# Nanobody side chains at a strand and helix site on a DUF6522 family protein

An exposed β-strand offers backbone hydrogen bonds that almost any sequence could make, so a binder must find its specificity in the mixed charged and nonpolar side chains nearby. This was the problem posed by a site on a DUF6522 family protein from Roseobacteraceae, whose sequence here may be a single domain. All structures and effects described below were predicted by computation and evaluated at the interface, without experimental measurement.

Target sequence: MKLSLANGQVTVDGADLAPLLAMEPDGLRRKMRDGDVRILSETGEGDDAGRQRVTFWTKQWRVRLTCDAEGVVVKQSRARIGP

Starting nanobody: EVQLVESGGGLVQAGGSLRLSCAASGRTSSILTMGWFRQAPGKERTFVARIRGSDGSTYYADSVKGRFTISRDNAKNTVYLQMNSLKPEDTAIYYCAALEVDPKDIYKQYWGQGTQVTVSS

The two are predicted to dock like this:
């Protein structure tokens, strides 16, 4: 899986993101339209120096992707944060 | 192809107020939500507030509820952050963010360059 990460912008295909958030692409589209998905990109520090981390939140899940300089995902985690 | 320009930052005394603006330009018809994040010196960027384009629904971080109000002028593609009862802890660079979707369900989040807010005690 690869993200586009340029000038702080995050570009992601909904077909790739939806299964990570435990939903179908149409379900993701509805949550995106409703403002129920938050996205943050940030520069990695410590062991992840030189990488970027992208976090996606829904009410139920936090998904974090650590990407190299080309946007290739090298680490992935998902944590349940709600019902 | 969305560009975001923040304005309204500055120096203000604790207890004061400040209003930030974020004007979106370019291809703005596909923007789903707009909002604000902030980054204090030496800390990671954190969520502040967002407003949904379809119906104006708002959501706030707990640390700013009751003090900050996000609003939108749809005719101008501009969002505002009214910041009241400011504290030194609110000192940060404030970044506007916008989430866009294209017809192929590709989602893109844009950031502005940021505007500095400094709250002196």
């Amino acid at each position: 899986m690869k993200l586009s990460l340029a000038n702080g912008q995050v570009t992601v295909d909904g077909a790739d993101l939806a299964p990570l958030l435990a939903m179908e692409p149409d379900g993701l589209r509805r949550k995106m339209r409703d403002g129920d998905v938050r996205i943050l990109s940030e520069t990695g520090e410590g062991d992840d120096a030189g990488r970027q981390r992208v976090t996606f939140w829904t009410k139920q899940w936090r998904v974090r992707l650590t990407c190299d300089a080309e946007g290739v995902v090298v680490k992935q985690s998902r944590a349940r944060i709600g019902p | 192809e969305v560009q975001l320009v923040e304005s309204g930052g500055g120096l203000v005394q604790a207890g004061g107020s400040l209003r930030l603006s974020c004007a979106a330009s370019g291809r703005t018809s596909s923007i789903l939500t707009m909002g604000w994040f902030r980054q204090a010196p030496g800390k990671e960027r954190t969520f502040v507030a967002r407003i949904r384009g379809s119906d104006g629904s708002t959501y706030y971080a707990d640390s700013v509820k009751g003090r900050f109000t996000i609003s939108r002028d749809n005719a101008k593609n501009t969002v505002y952050l009214q910041m009241n009862s400011l504290k030194p802890e609110d000192t940060a660079i404030y970044y506007c963010a916008a989430l866009e979707v294209d017809p192929k369900d590709i989602y893109k989040q844009y950031w502005g360059q940021g505007t500095q807010v400094t709250v002196s005690s």

Numbering runs sequentially along each chain and follows no antibody scheme. At the start, the nanobody's CDR3 loop ran along target residues Gly8 to Gly14. CDR1 and CDR2 met the stretch from Met32 to Asp36 at the end of a target helix, and the framework covered target Arg38 and Leu40. Each round mutated the working design, meaning the best nanobody so far, which was replaced only when a variant surpassed it.

## The CDR3 strand and the helix beside it

Round 1 combined D105N and Y107N. Binder Asp105 had a salt bridge to target Arg29 and a backbone hydrogen bond to Gly14, while binder Tyr107 paired its backbone with target Val12 and lay against Gly14 and Met32. Predicted binding was greatly reduced, and the variant could not be placed reliably. Asparagine offers neither the charge nor the ring, and either loss may have been responsible.

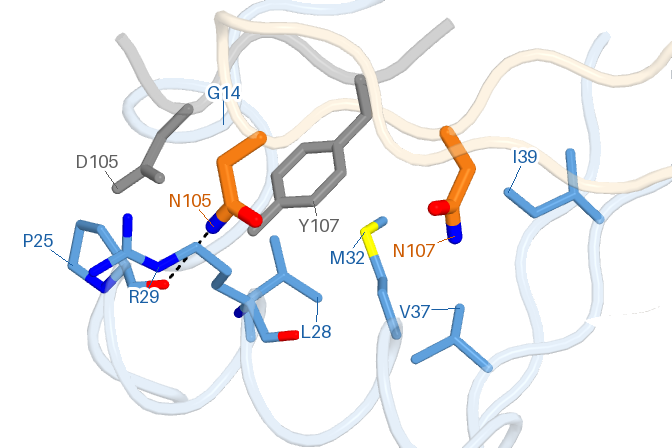
Y107N and D105N near target Gly14, Arg29 and Met32, with old side chains in gray, new ones in orange and target residues in blue. Here and below, any dashes link polar atoms that lie close in one sampled model; a bond that most other predictions lack is treated as absent in the text.

Round 2 introduced K108M and Y110S. Binder Lys108 had only grazed target Gln9, Val10 and Thr11, and binder Tyr110 had rested on Gln9. The modelled interaction got stronger, and this variant became the working design. Met108 settled against target Thr11 and Ser110 still reached Gln9, although binder Trp111 lost its hydrogen bond to the target Gly8 backbone. An uncharged side chain may suit this strand better than lysine, but the two mutations were not separated.

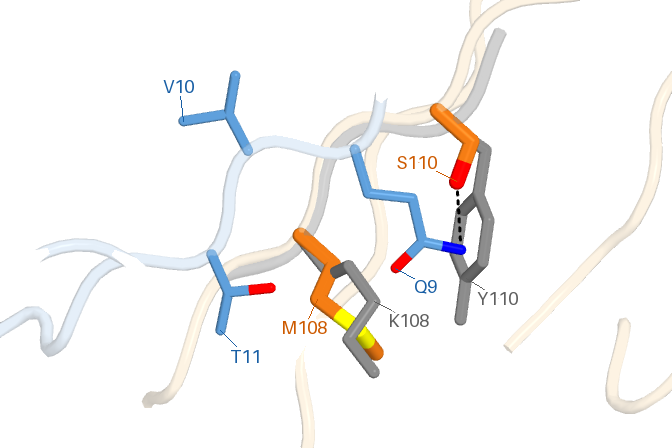
K108M and Y110S beside target Gln9, Val10 and Thr11.

In round 3, L32F and L99I replaced two binder leucines. Leu32 had contacted target Met32 and Arg33, and Leu99 had brushed target Met32 and Ile39. The variant was far inferior by the score. Phe32 reached target Arg29 as well, Ile99 sat closer to its neighbors, and CDR2 gained polar contacts with target Asp34 and Asp36. These added contacts do not explain the decline.

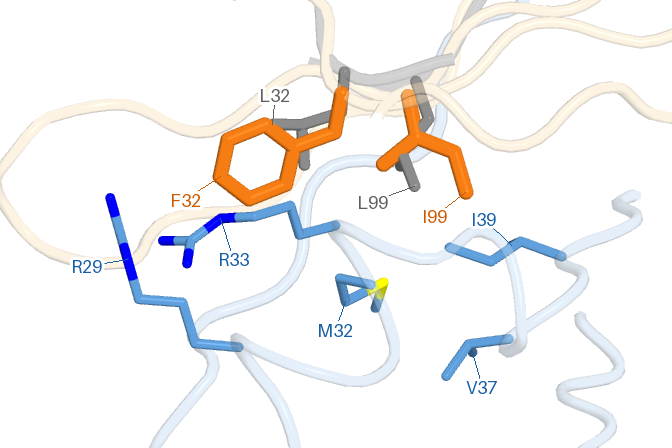
L32F and L99I near target Arg29, Met32, Arg33 and Ile39.

Round 4 paired R52Q with Q109Y. Binder Arg52 had touched target Arg33 and held Asp34 through a salt bridge and a hydrogen bond to its backbone. Binder Gln109 had paired its backbone with target Val10, lain against Ile39 and hydrogen-bonded to the Ile39 backbone. The modelled interaction became much weaker, with no dependable binding arrangement. Exchanging a slender amide for a bulky ring may have disturbed the strand, though R52Q could also have contributed.

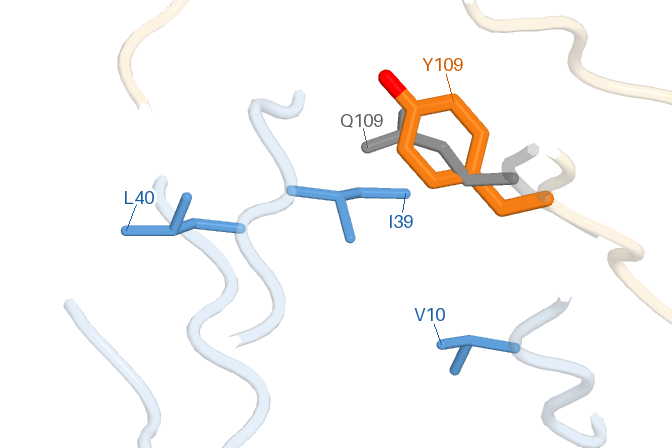
Q109Y beside target Val10, Ile39 and Leu40.

L32E and S110I followed in round 5, at binder residues that had touched target Met32 and Arg33 (Leu32) and target Gln9 (Ser110). Predicted binding was sharply reduced. Glu32 stayed near target Arg33 without forming a salt bridge and left Met32, while Ile110 kept the Gln9 contact. A carboxylate is probably a poor substitute for leucine beside a methionine, although the isoleucine cannot be cleared.

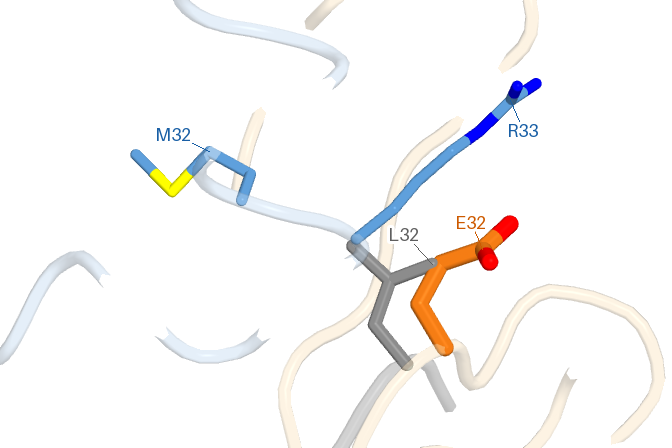
L32E next to target Met32 and Arg33.

Round 6 tested D105M with Q109Y, altering the binder's salt bridge to target Arg29 and its amide contact with the target Ile39 backbone. This design was far inferior by the score, and its placement was uncertain. Methionine cannot form the ion pair, but Q109Y was present too, so the loss could not be assigned to either.

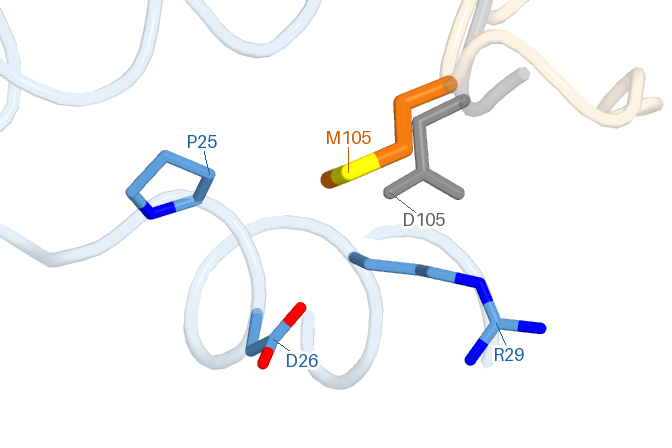
D105M near target Pro25, Asp26 and Arg29.

## The outer face of the strand and the helix end

Round 7 made M108Q and S110T, where binder Met108 had lain on target Thr11 and binder Ser110 on target Gln9. Predicted binding was essentially unchanged, and the working design was retained. Gln108 hydrogen-bonded to target Gln9, which Thr110 also touched. A polar contact could apparently stand in for a nonpolar one on this face.

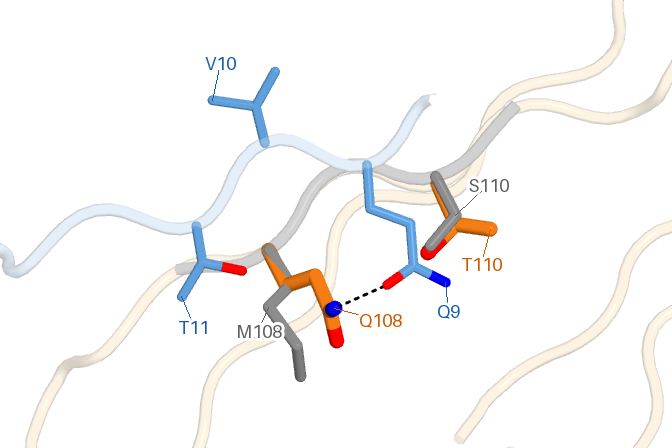
M108Q and S110T alongside target Gln9, Val10 and Thr11.

The mutations in round 8 were T33I and D102S. Binder Thr33 had made only glancing contact with target Met32, Arg33 and Gly35, and binder Asp102 had no persistent partner. The variant was superior by the score, and both mutations were carried forward. Ile33 fitted against target Gly35, while Ser102 remained off the interface. Glycine leaves backbone exposed for a nonpolar side chain to cover, which plausibly explains the gain, though removing the aspartate's charge may have helped.

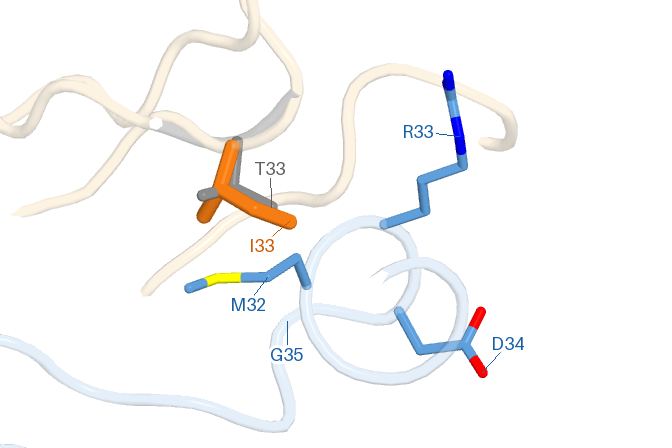
T33I beside target Met32, Arg33, Asp34 and Gly35.

Round 9 brought V101A and S110Y. Binder Val101 had no lasting target contact, and binder Ser110 had touched target Gln9. The modelled interaction stayed about as strong, so neither was adopted. Ala101 remained out of contact and Tyr110 rested on target Gln9, while binder Gln109 showed its hydrogen bond to the target Ile39 backbone again. That tyrosine could return without evident cost suggests that the gain in round 2 owed more to position 108.

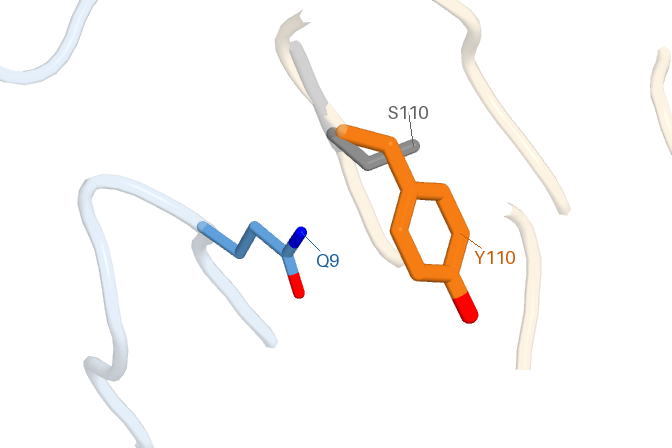
S110Y beside target Gln9.

## The groove between strand and helix

Round 10 joined L32M to Y107G. Binder Leu32 and Tyr107 had both contacted target Met32, the former also meeting Arg33 and the latter Val12 and Gly14. Predicted binding was drastically reduced, and no trustworthy complex emerged. Glycine removes the ring and loosens the backbone, a likely cause, although L32M was not tested alone.

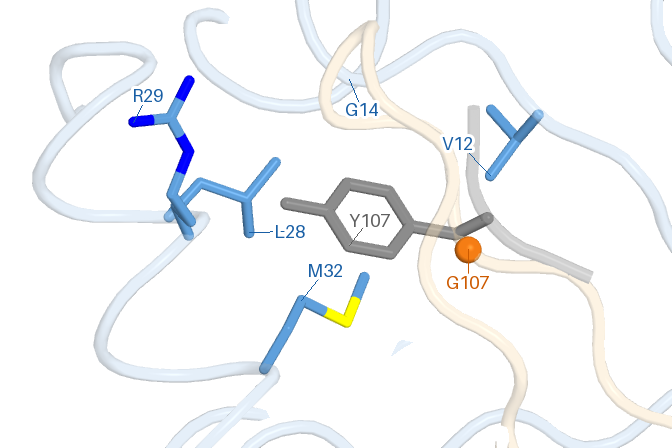
Y107G, with the variant laid onto the earlier design's pose, near target Val12, Gly14, Leu28, Arg29 and Met32.

In round 11, Y59V accompanied Q109Y. Binder Tyr59 had skimmed target Arg38, and binder Gln109 had paired with the target Val10 backbone and lain against Ile39. The modelled interaction got weaker. Tyr109 preserved both contacts, but Val59 fell out of reach and binder Leu32 lost target Met32, despite new hydrogen bonds from binder residues 110 and 111 to the target strand. The ring may therefore have been accommodated at the cost of a shift against the helix.

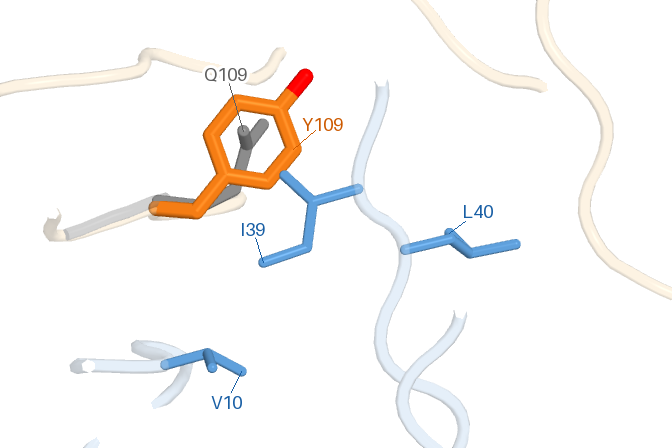
Q109Y near target Val10, Ile39 and Leu40.

Round 12 examined R52H and Y107R. Binder Arg52 had been bonded to target Asp34, and binder Tyr107 had covered target Gly14 and Met32 while pairing with Val12. The result was far inferior by the score, with no well-defined docking position. Arginine at 107 would bring positive charge to a largely nonpolar patch close to target Arg29, probably a poor match. The histidine's share was unknown.

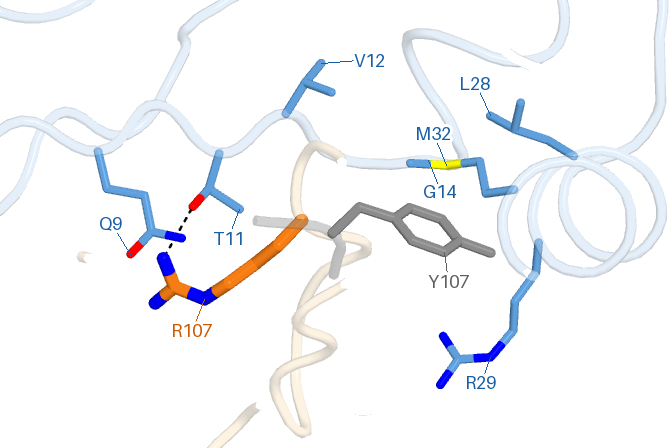
Y107R among target Val12, Gly14, Leu28, Arg29 and Met32.

I106L and Q109W made up round 13. Binder Ile106 had leaned on target Asp13, and binder Gln109 had met target Val10 and Ile39. Predicted binding was reduced. Leu106 kept the Asp13 contact, and Trp109 kept the backbone pairing while reaching target Val10, Val12, Met32, Ile39 and Phe56. However, binder Trp111 came away from target Leu40, suggesting that filling the groove displaced a neighboring contact.

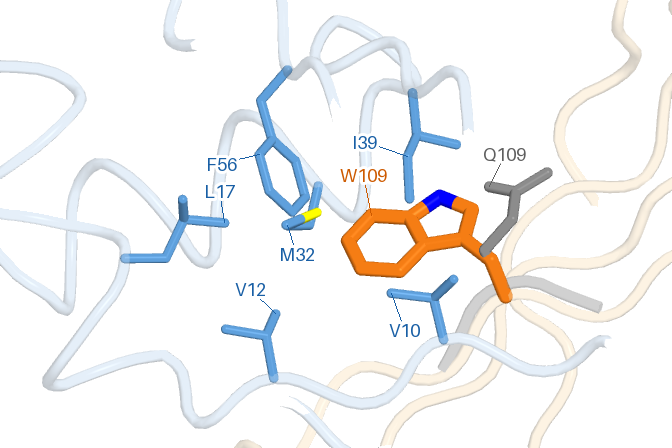
Q109W among target Val10, Val12, Met32, Ile39 and Phe56.

## CDR1 and CDR2 at the helix end, with CDR3 alongside

Round 14 applied I33S and I106T to the binder isoleucines that had rested on target Gly35 and Asp13, respectively. The modelled interaction got considerably weaker. Thr106 hydrogen-bonded to target Asp13, but Ser33 held no stable contact, and binder Arg50 lost its hydrogen bond to the target Asp34 backbone. Uncovering Gly35 would fit the reading of round 8, though the polar residue at 106 may also have been costly.

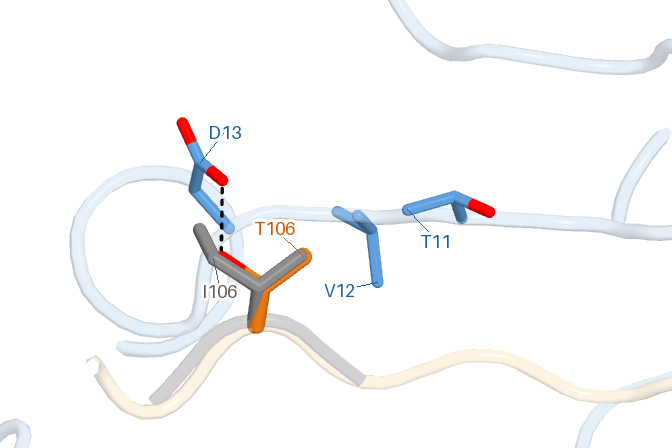
I106T beside target Thr11, Val12 and Asp13.

Round 15 used I33Q and Q109L, where binder Ile33 had covered target Gly35 and binder Gln109 had met target Val10 and Ile39. By the score, the variant was much inferior. Leu109 retained both contacts, whereas Gln33 only brushed target Met32, Gly35 and Val37. Poorer coverage of Gly35 was again a plausible cause, and leucine also lacks the amide that had intermittently bonded to the target Ile39 backbone.

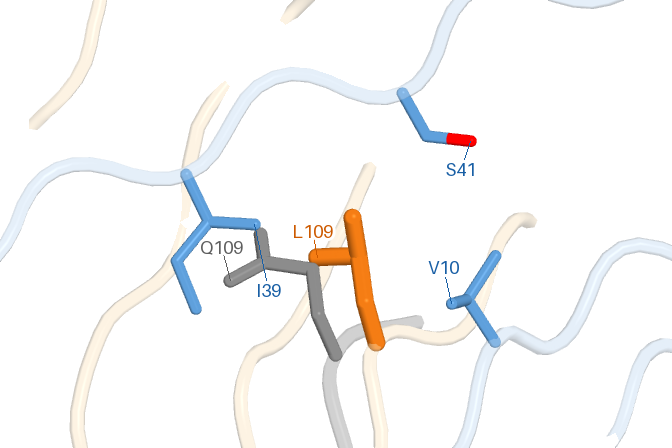
Q109L near target Val10, Ile39 and Ser41.

Round 16 combined R52S and M108T. Binder Arg52 had engaged both the carboxylate and the backbone of target Asp34, while binder Met108 now only grazed target Gln9, Val10 and Thr11. Predicted binding was improved, and the variant became the working design. Ser52 hydrogen-bonded to the target Arg33 backbone, and Thr108 touched target Gln9 and hydrogen-bonded to Thr11. Binder Ser54 replaced Leu32 against target Arg33, and binder Trp111 reached target Ser41. Short hydroxyl side chains may have allowed a closer fit, and the salt bridge was evidently dispensable in this combination.

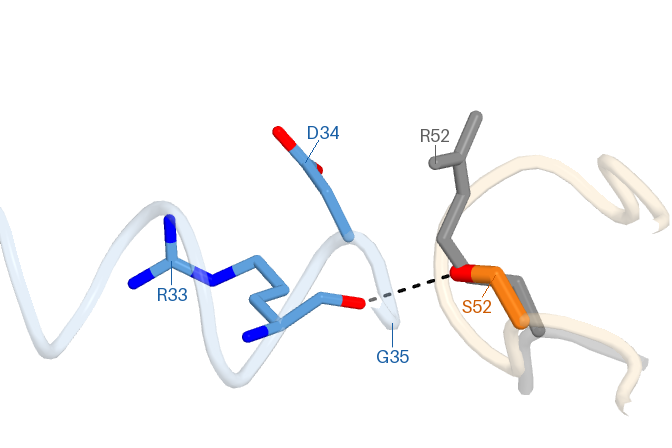
R52S beside target Arg33, Asp34 and Gly35.

In round 17, I33Y and Y107Q changed the binder residues that had covered target Gly35 (Ile33) and target Gly14 and Met32 (Tyr107). The modelled interaction was far weaker, and the nanobody's position was left in doubt. Glutamine probably could not replace the broad aromatic surface at 107, and tyrosine may have been too large at 33.

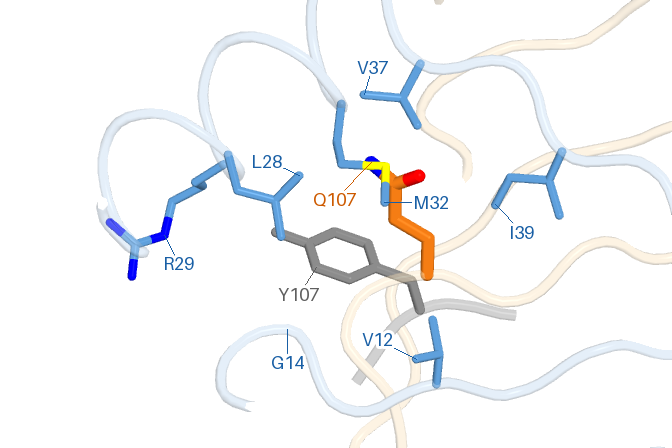
Y107Q, with the variant laid onto the earlier design's pose, near target Val12, Gly14, Leu28, Met32 and Ile39.

Round 18 introduced L32F and L99M at two binder leucines that both lay against target Met32. Predicted binding was strongly reduced. Phe32 contacted target Met32 and Arg33, and Met99 shifted to target Ile39. Binder Ser52 and Ser54 lost their hold on target Arg33, and binder Trp111 left target Ser41. The ring may have crowded the helix, although L32F was accompanied by a mutation at 99 both here and in round 3.

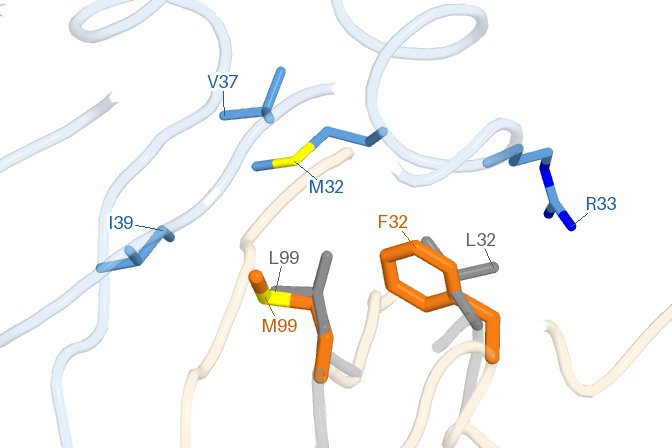
L99M and L32F near target Met32, Arg33, Val37 and Ile39.

Round 19 paired D105I with Y107F. Binder Asp105 had bonded to target Arg29 and Gly14, and binder Tyr107 had met target Val12, Gly14 and Met32. The variant was far inferior by the score. Both backbone hydrogen bonds survived and Phe107 added target Leu28 and Arg29 to its contacts, but the salt bridge to Arg29 vanished, as did that between binder Glu44 and target Arg53. A ring at 107 thus seemed to preserve the binding arrangement, leaving the lost charge as the likelier cause, though the tyrosine hydroxyl might also matter.

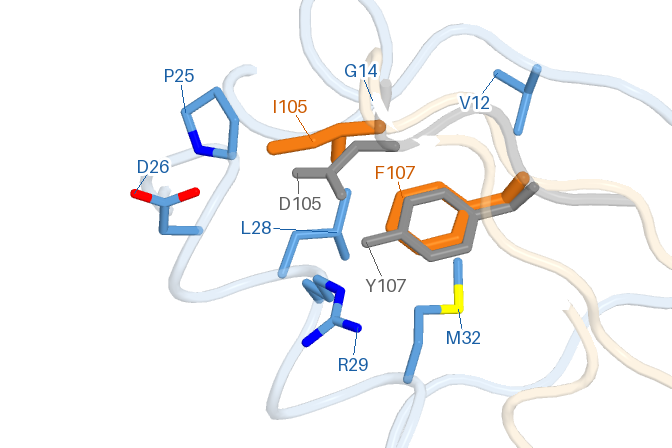
Y107F and D105I near target Val12, Gly14, Leu28, Arg29 and Met32.

## The interface as a whole

The best design was that of round 16, which differed from the start by T33I, R52S, D102S, K108T and Y110S. Its predicted binding was greatly improved over the starting nanobody, and its interface was modelled with confidence.

Final nanobody: EVQLVESGGGLVQAGGSLRLSCAASGRTSSILIMGWFRQAPGKERTFVARISGSDGSTYYADSVKGRFTISRDNAKNTVYLQMNSLKPEDTAIYYCAALEVSPKDIYTQSWGQGTQVTVSS

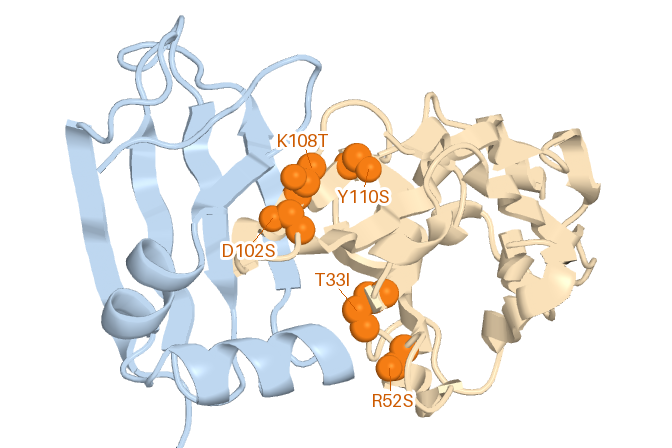
The final complex, with the target in pale blue, the binder in pale orange and side chains that differ from the start as orange spheres.

Because mutations came in pairs, preferences at single positions remain inferences. The predictions favored a CDR3 whose backbone pairs with target Val10, Val12 and Gly14. Along it, they favored aspartate at binder position 105 opposite target Arg29, an aromatic ring at 107 over target Gly14 and Met32, and glutamine at 109 beside target Ile39. Position 108 did best with uncharged side chains, notably a threonine bonding to target Thr11, while 110 accepted serine, threonine or tyrosine.

At the helix, the models favored binder leucines at 32 and 99 against target Met32, isoleucine at 33 over target Gly35, and serine at 52 by the target Arg33 backbone. Binder Arg50 against target Asp36, Phe47 on target Arg38, and Phe37, Arg45 and Trp111 around target Leu40 supported the interface but were never varied. The changes to avoid, on these predictions, were removing the charge at 105 or the ring at 107, placing polar residues at 33, and adding bulk at 32 or 109, even where that bulk made more contacts.